Scientist: The target is thioredoxin from Saganbacteria: MHNYQSTKGISDLSVALKSGRPVVVKLGADWCPPCRQMKPILTELKQELDGKAVILDLDIEKNRDLAKQFKVTLIPTTIFYDKSGKVKSVKVGFLSKQQIKRELGL

The starting nanobody, numbered sequentially like the target, is: QVQLVESGGGLVQAGGSLRLSCAASGYTSSILQMGWFRQAPGKEREGVAAMDPSGTKTLYADSVKGRFTISRDKGKNTVYLQMDSLKPEDTATYYCAALEEPSDDTNKLHWGQGTQVTVSS

The two are predicted to dock like this:
Amino acid sequence: MHNYQSTKGISDLSVALKSGRPVVVKLGADWCPPCRQMKPILTELKQELDGKAVILDLDIEKNRDLAKQFKVTLIPTTIFYDKSGKVKSVKVGFLSKQQIKRELGL
Amino acid sequence: QVQLVESGGGLVQAGGSLRLSCAASGYTSSILQMGWFRQAPGKEREGVAAMDPSGTKTLYADSVKGRFTISRDKGKNTVYLQMDSLKPEDTATYYCAALEEPSDDTNKLHWGQGTQVTVSS
């Protein structure tokens, strides 16, 4: 027995925050053009940063608990967590691969 | 240069209403979303409401759902925030934000100067 959309997003983040790696969470939606522009960027980053950072691309409607926690209304919104699982920064709007890597210190 | 001009702030008693407006100008590409954020002294800026340009997709902070309504003028990049049943905790500077379609790797998120809303008990 599982929560539907919320449990998957929350479960993935809970595991990620215990990984000892920085975590990047993008909240977006398929109806949102800049969110769609970020999808291939995040896919590439998942491969490039395997073992160095955890990248989660989450749908805001399926992750309402997270959206509530950070009071996210304008999407995409990207939340950066440090290695200890604490929030480092929150960035509203489109982010390029270079901007995400810069925020991670890479 | 993009400019966002807010108006409609003021002092109101708890339970009262205010309507904020924001007009966007100077953009060179499509505005993909507009919305409202607020910031109380000593607190982080937080999202209040946002809307896509068609007006069919809206997102609200839980704390304002059912009390605040975002709306827009057809064919214009002007948004409104109708704030009903105001509470003292709604006291903040309210900022208009607009997300312009990015060019290159540049995030084109624009902010207004802010308008003060003060709700007295």

Colleague: Every structure and binding effect discussed here is a computed prediction, not a measurement.

Scientist: What do Pro102→Thr and Leu109→Met do in the binder's CDR3?

Colleague: The modelled interaction gets weaker. Pro102 rests against the target's Phe94, while threonine finds no steady partner. Position 109 trades target Val92 for Leu74, which binder Leu99 stops touching. Lost nonpolar packing may outweigh a new salt bridge from binder Glu44 to target Lys71.

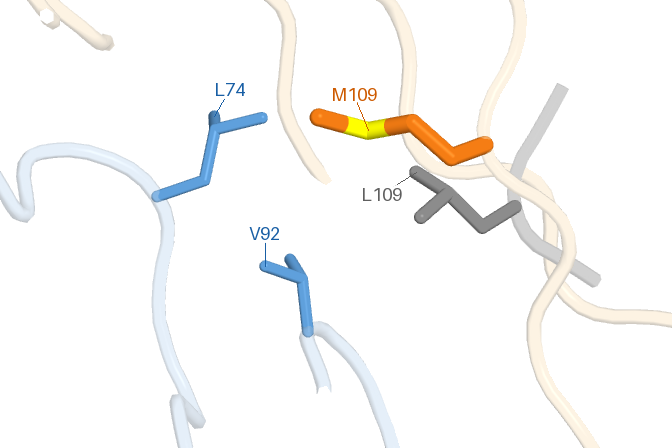
Leu109→Met near Leu74 and Val92, with the old side chain gray, the new one orange and target residues blue. Here and below, any dashes link polar atoms that lie close in one sampled model; the text goes by what most predictions agree on, which may be fewer bonds.

Scientist: And Glu100→Gln with Asp105→Thr, also in CDR3?

Colleague: This variant also weakens the modelled interaction. Neither residue at 100 holds onto the target. Asp105 touches target Ser96 and hydrogen-bonds through its backbone to Gln99, but threonine keeps neither contact. Binder Asn107 also loses its bond to target Val92, suggesting a loosened loop.

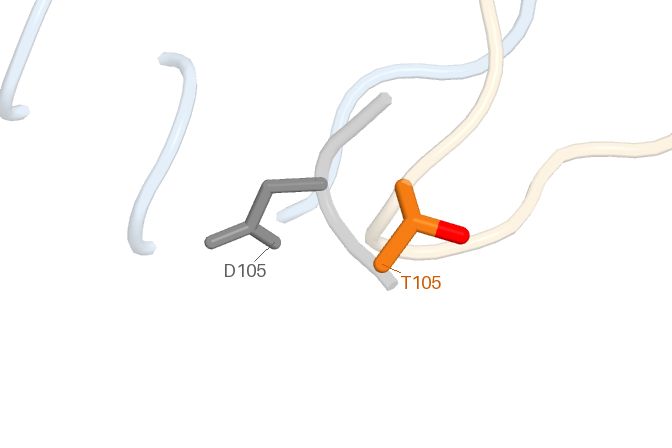
Asp105→Thr, with the old binder laid onto the new pose and no target residue close enough to draw.

Scientist: What about Leu32→Pro in CDR1 with Asn107→His in CDR3?

Colleague: The predicted interaction is weaker, and the binder has no reliable placement. In the start, Leu32 lies against target Pro34, and Asn107 hydrogen-bonds to the backbone of Val92 and Phe94. Proline could distort CDR1, or histidine could fit poorly against that backbone.

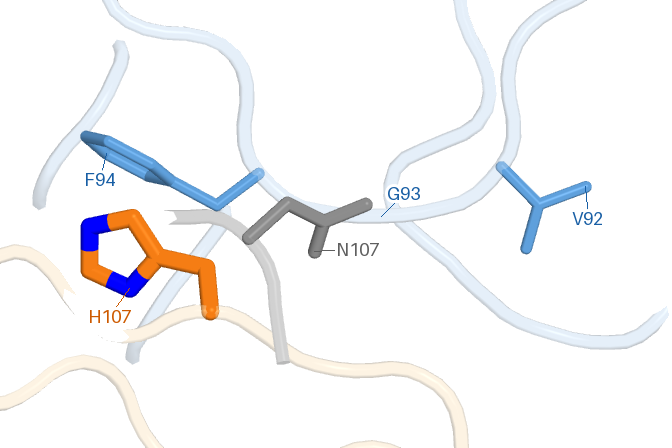
Asn107→His beside the target's Val92, Gly93 and Phe94.

Scientist: How does Leu99→His in CDR3 fare alone?

Colleague: The modelled interaction gets stronger, making this variant the incumbent. Leucine offers only nonpolar contact with target Pro34, Leu74 and Gly93. Histidine lies against Gly93 and Phe94 and hydrogen-bonds to the Phe94 backbone. Satisfying an exposed backbone group while still packing probably explains the gain.

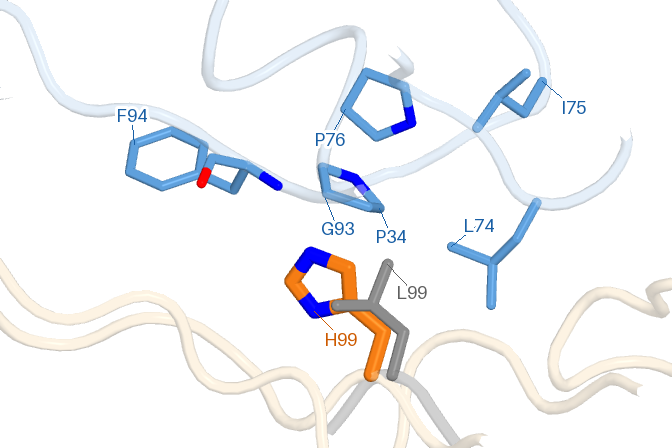
Leu99→His among the target's Pro34, Leu74, Gly93 and Phe94.

Scientist: With His99 in place, what comes of Asp105→Thr and Asn107→Thr?

Colleague: They strengthen the modelled interaction, and both join the incumbent. Asn107 bonds to the target's Val92 backbone, whereas Thr107 sits against Gly93 and Phe94 and bonds to the Phe94 backbone and Gln99. Thr105 only grazes the target, giving up aspartate's bonds to Ser96 and Gln99 and its salt bridge with Arg102. The contacts point toward Thr107, but neither swap is isolated.

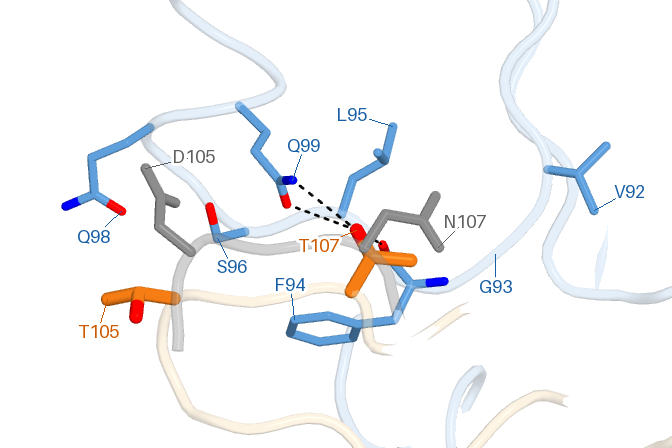
Asn107→Thr and Asp105→Thr near the target's Gly93, Phe94, Ser96 and Gln99.

Scientist: Suppose we add Leu59→Tyr in CDR2 and Thr106→Gly in CDR3?

Colleague: The modelled interaction becomes far weaker, with no dependable pose. Leu59 nestles among target Trp31, Thr73 and Ile75, where tyrosine may be too large. Thr106 merely brushes Phe94, but glycine could make the loop too flexible.

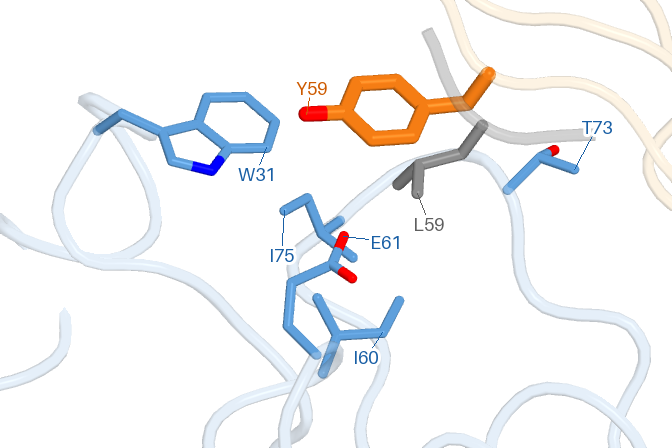
Leu59→Tyr near the target's Trp31, Thr73 and Ile75.

Scientist: How about Lys57→Gln in CDR2 with Glu101→Met in CDR3?

Colleague: That pair greatly weakens the predicted interaction. Glutamine still lies against target Trp31, and methionine makes fuller contact with Gln37 than glutamate does. However, binder Pro102 loses Gln37, and Thr107 loses Gly93 and its bond to Gln99. A displaced CDR3 or the loss of lysine's charge could be responsible.

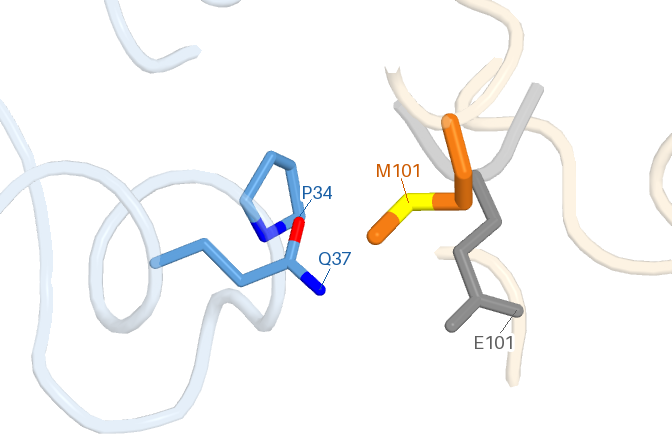
Glu101→Met beside the target's Pro34 and Gln37.

Scientist: What does reverting with His99→Leu do?

Colleague: It leaves the modelled interaction much weaker. Histidine's packing on target Pro34, Gly93 and Phe94 gives way to glancing contacts with Ile75, Val92 and Gly93. Leucine's side chain cannot hydrogen-bond to the Phe94 backbone, which supports the idea that this site needs a polar group.

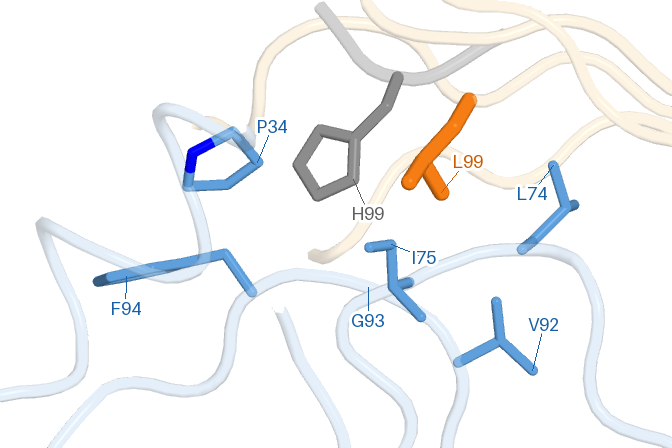
His99→Leu among the target's Pro34, Ile75, Gly93 and Phe94.

Scientist: And Thr107→Val with Leu109→Tyr?

Colleague: The predicted interaction weakens sharply, and the docking is uncertain. Valine has threonine's shape but lacks the hydroxyl for bonding to target Phe94 and Gln99. Tyrosine may also crowd the spot where Leu109 meets target Leu74 and Val92.

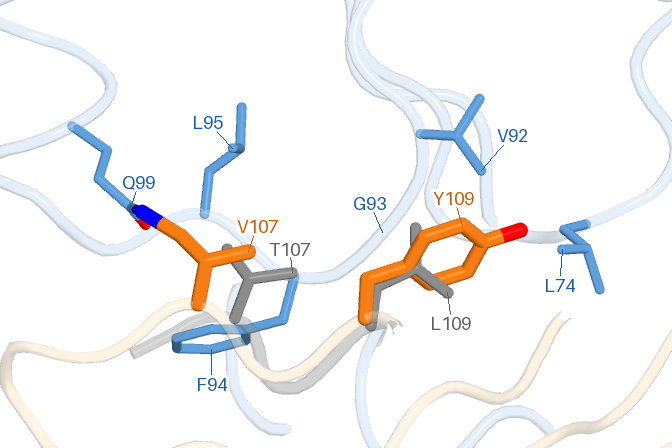
Thr107→Val and Leu109→Tyr near the target's Leu74, Val92, Phe94 and Gln99.

Scientist: What follows from Asp52→Asn in CDR2 and Asp104→Ser in CDR3?

Colleague: A stronger modelled interaction, so both swaps enter the incumbent. The contacts don't explain it: position 52 lies against target Trp31 either way, and 104 still only skims Ser96. Each swap removes a negative charge, which might lower the cost of shedding water at the interface.

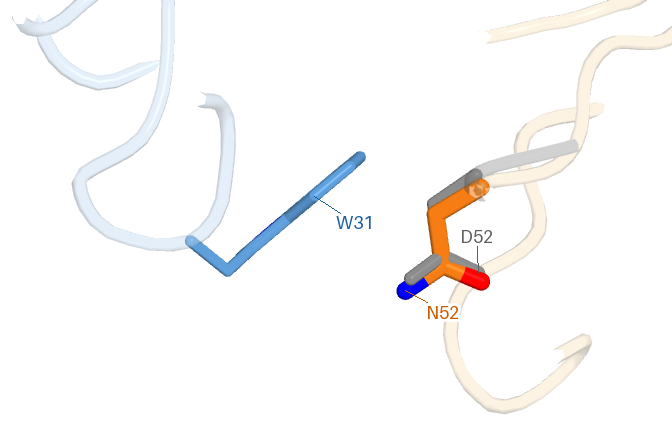
Asp52→Asn beside the target's Trp31.

Scientist: What happens with His99→Trp and Ser103→Trp in CDR3?

Colleague: The modelled interaction gets far weaker, and no convincing pose emerges. His99 fits among target Pro34, Leu74, Gly93 and Phe94, while Ser103 hardly reaches Phe94. Tryptophan's bulk may be too much at either position.

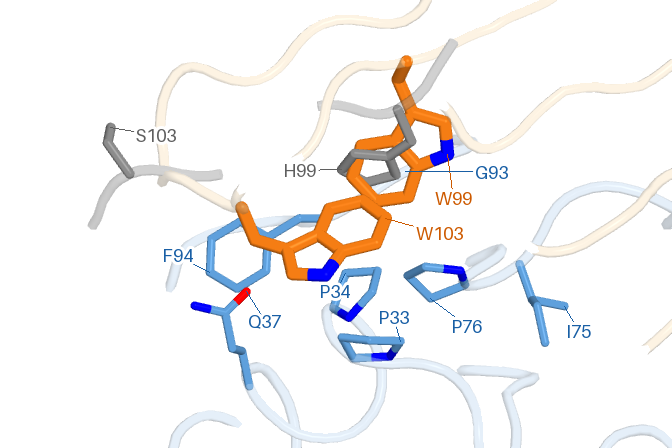
His99→Trp and Ser103→Trp near the target's Pro34, Gln37, Gly93 and Phe94.

Scientist: And His99→Leu together with Thr106→Ser?

Colleague: Here too the predicted interaction is much weaker. Leucine keeps target Leu74 and Gly93 but loses Pro34 and Phe94, including the backbone bond. Serine drops threonine's faint touch on Phe94. Since His99→Leu is costly alone, it could account for this result.

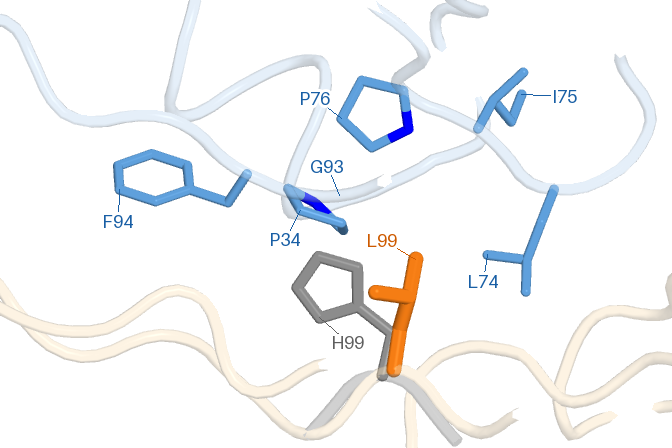
His99→Leu near the target's Pro34, Leu74, Gly93 and Phe94.

Scientist: What does Lys57→Leu do by itself?

Colleague: It weakens the modelled interaction severely, leaving the binder's position in doubt. Lys57 lies against target Trp31. Lysine's long chain and positive tip can suit an aromatic ring, and both leucine here and glutamine earlier are shorter and uncharged, so reach or charge may matter.

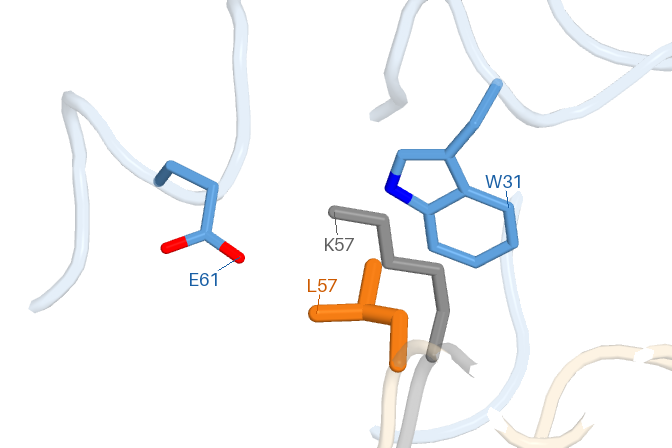
Lys57→Leu near the target's Trp31 and Glu61.

Scientist: How do Leu32→Ile and Ser104→Gln compare with the incumbent?

Colleague: Their modelled interaction is far weaker. Isoleucine still meets target Pro34, and glutamine only brushes Phe94 and Ser96. Binder Asn52 loses target Trp31, hinting at a shifted fit, but the contacts hardly explain so large a drop.

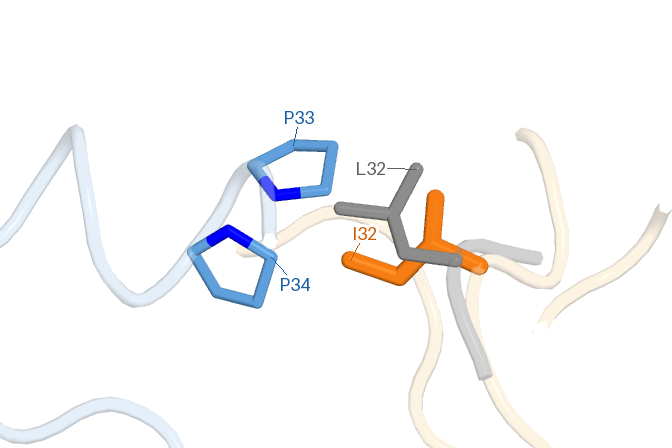
Leu32→Ile beside the target's Pro33 and Pro34.

Scientist: What about Ser103→Val with Thr107→Leu?

Colleague: The predicted interaction gets much weaker. Valine loses serine's light contact with target Phe94. Leu107 still touches Phe94 but gives up Gly93 and the hydrogen bonds to Phe94 and Gln99. The missing hydroxyl at 107 is a plausible cause, though the swaps come together.

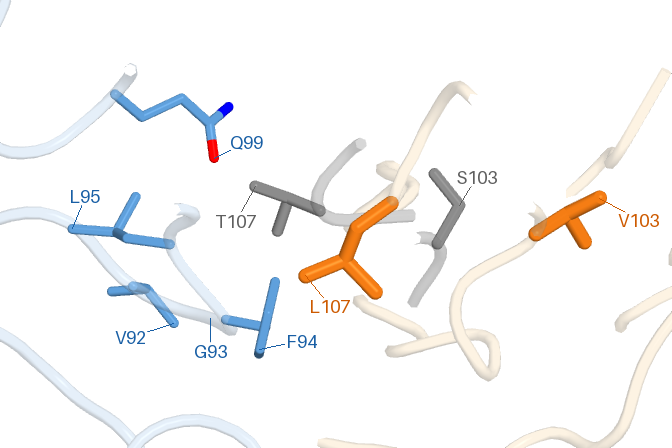
Thr107→Leu and Ser103→Val near the target's Gly93, Phe94 and Gln99.

Scientist: And Thr107→Val with Leu109→Phe?

Colleague: Again the modelled interaction is far weaker, without a trustworthy pose. Valine cannot make threonine's side-chain bonds, and phenylalanine puts a rigid ring where leucine fits against target Leu74 and Val92. The similar result with tyrosine suggests that tyrosine's hydroxyl is not the main problem, but leaves both Val107 and aromatic bulk as suspects.

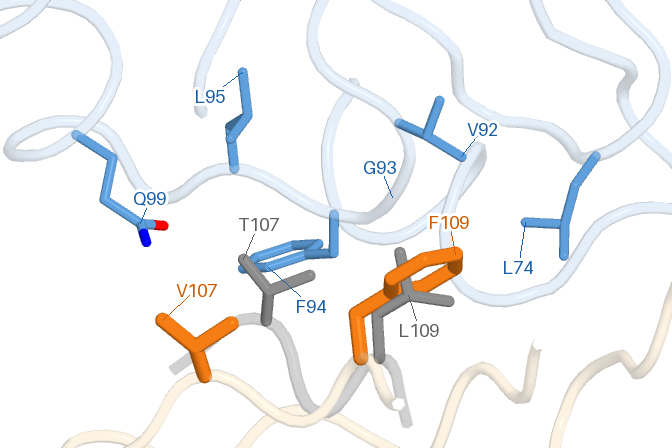
Thr107→Val and Leu109→Phe near the target's Leu74, Val92, Phe94 and Gln99.

Scientist: Which design comes out best overall?

Colleague: The one carrying Asp52→Asn, Leu99→His, Asp104→Ser, Asp105→Thr and Asn107→Thr. Its modelled interaction is far stronger than the start's, and its interface is confidently predicted. The sequence is: QVQLVESGGGLVQAGGSLRLSCAASGYTSSILQMGWFRQAPGKEREGVAAMNPSGTKTLYADSVKGRFTISRDKGKNTVYLQMDSLKPEDTATYYCAAHEEPSSTTTKLHWGQGTQVTVSS

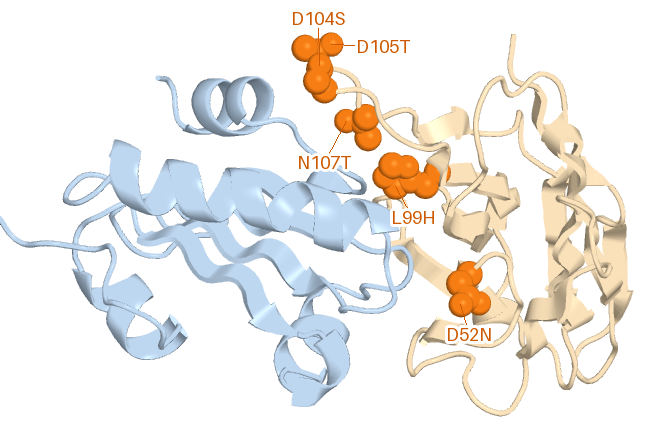
The whole final complex, with the target pale blue, the binder pale orange and side chains that differ from the start as orange spheres.

Scientist: So what does this target want from a binder?

Colleague: The predictions favor modestly sized polar side chains that pack against the target's Gly93 and Phe94 while hydrogen-bonding to the Phe94 backbone. Binder His99 and Thr107 both do this, with the clearest evidence for histidine. Around them, they favor nonpolar packing: binder Leu32 on target Pro34, Pro102 on Pro34, Gln37 and Phe94, and Phe37 and Leu109 on Leu74 and Val92.

At target Trp31, they favor binder Lys57, alongside Leu59 and a neutral Asn52. The best design also retains binder Gln33's bond to the target's Ile75 backbone, and salt bridges from framework Glu46 and Asp62 to target Lys71 and Lys68, though no swap tests these.

The predictions argue against leucine at binder positions 57 and 99. More tentatively, because those swaps come in pairs, they disfavor purely nonpolar side chains at 107 and large aromatic ones at 59, 99, 103 and 109.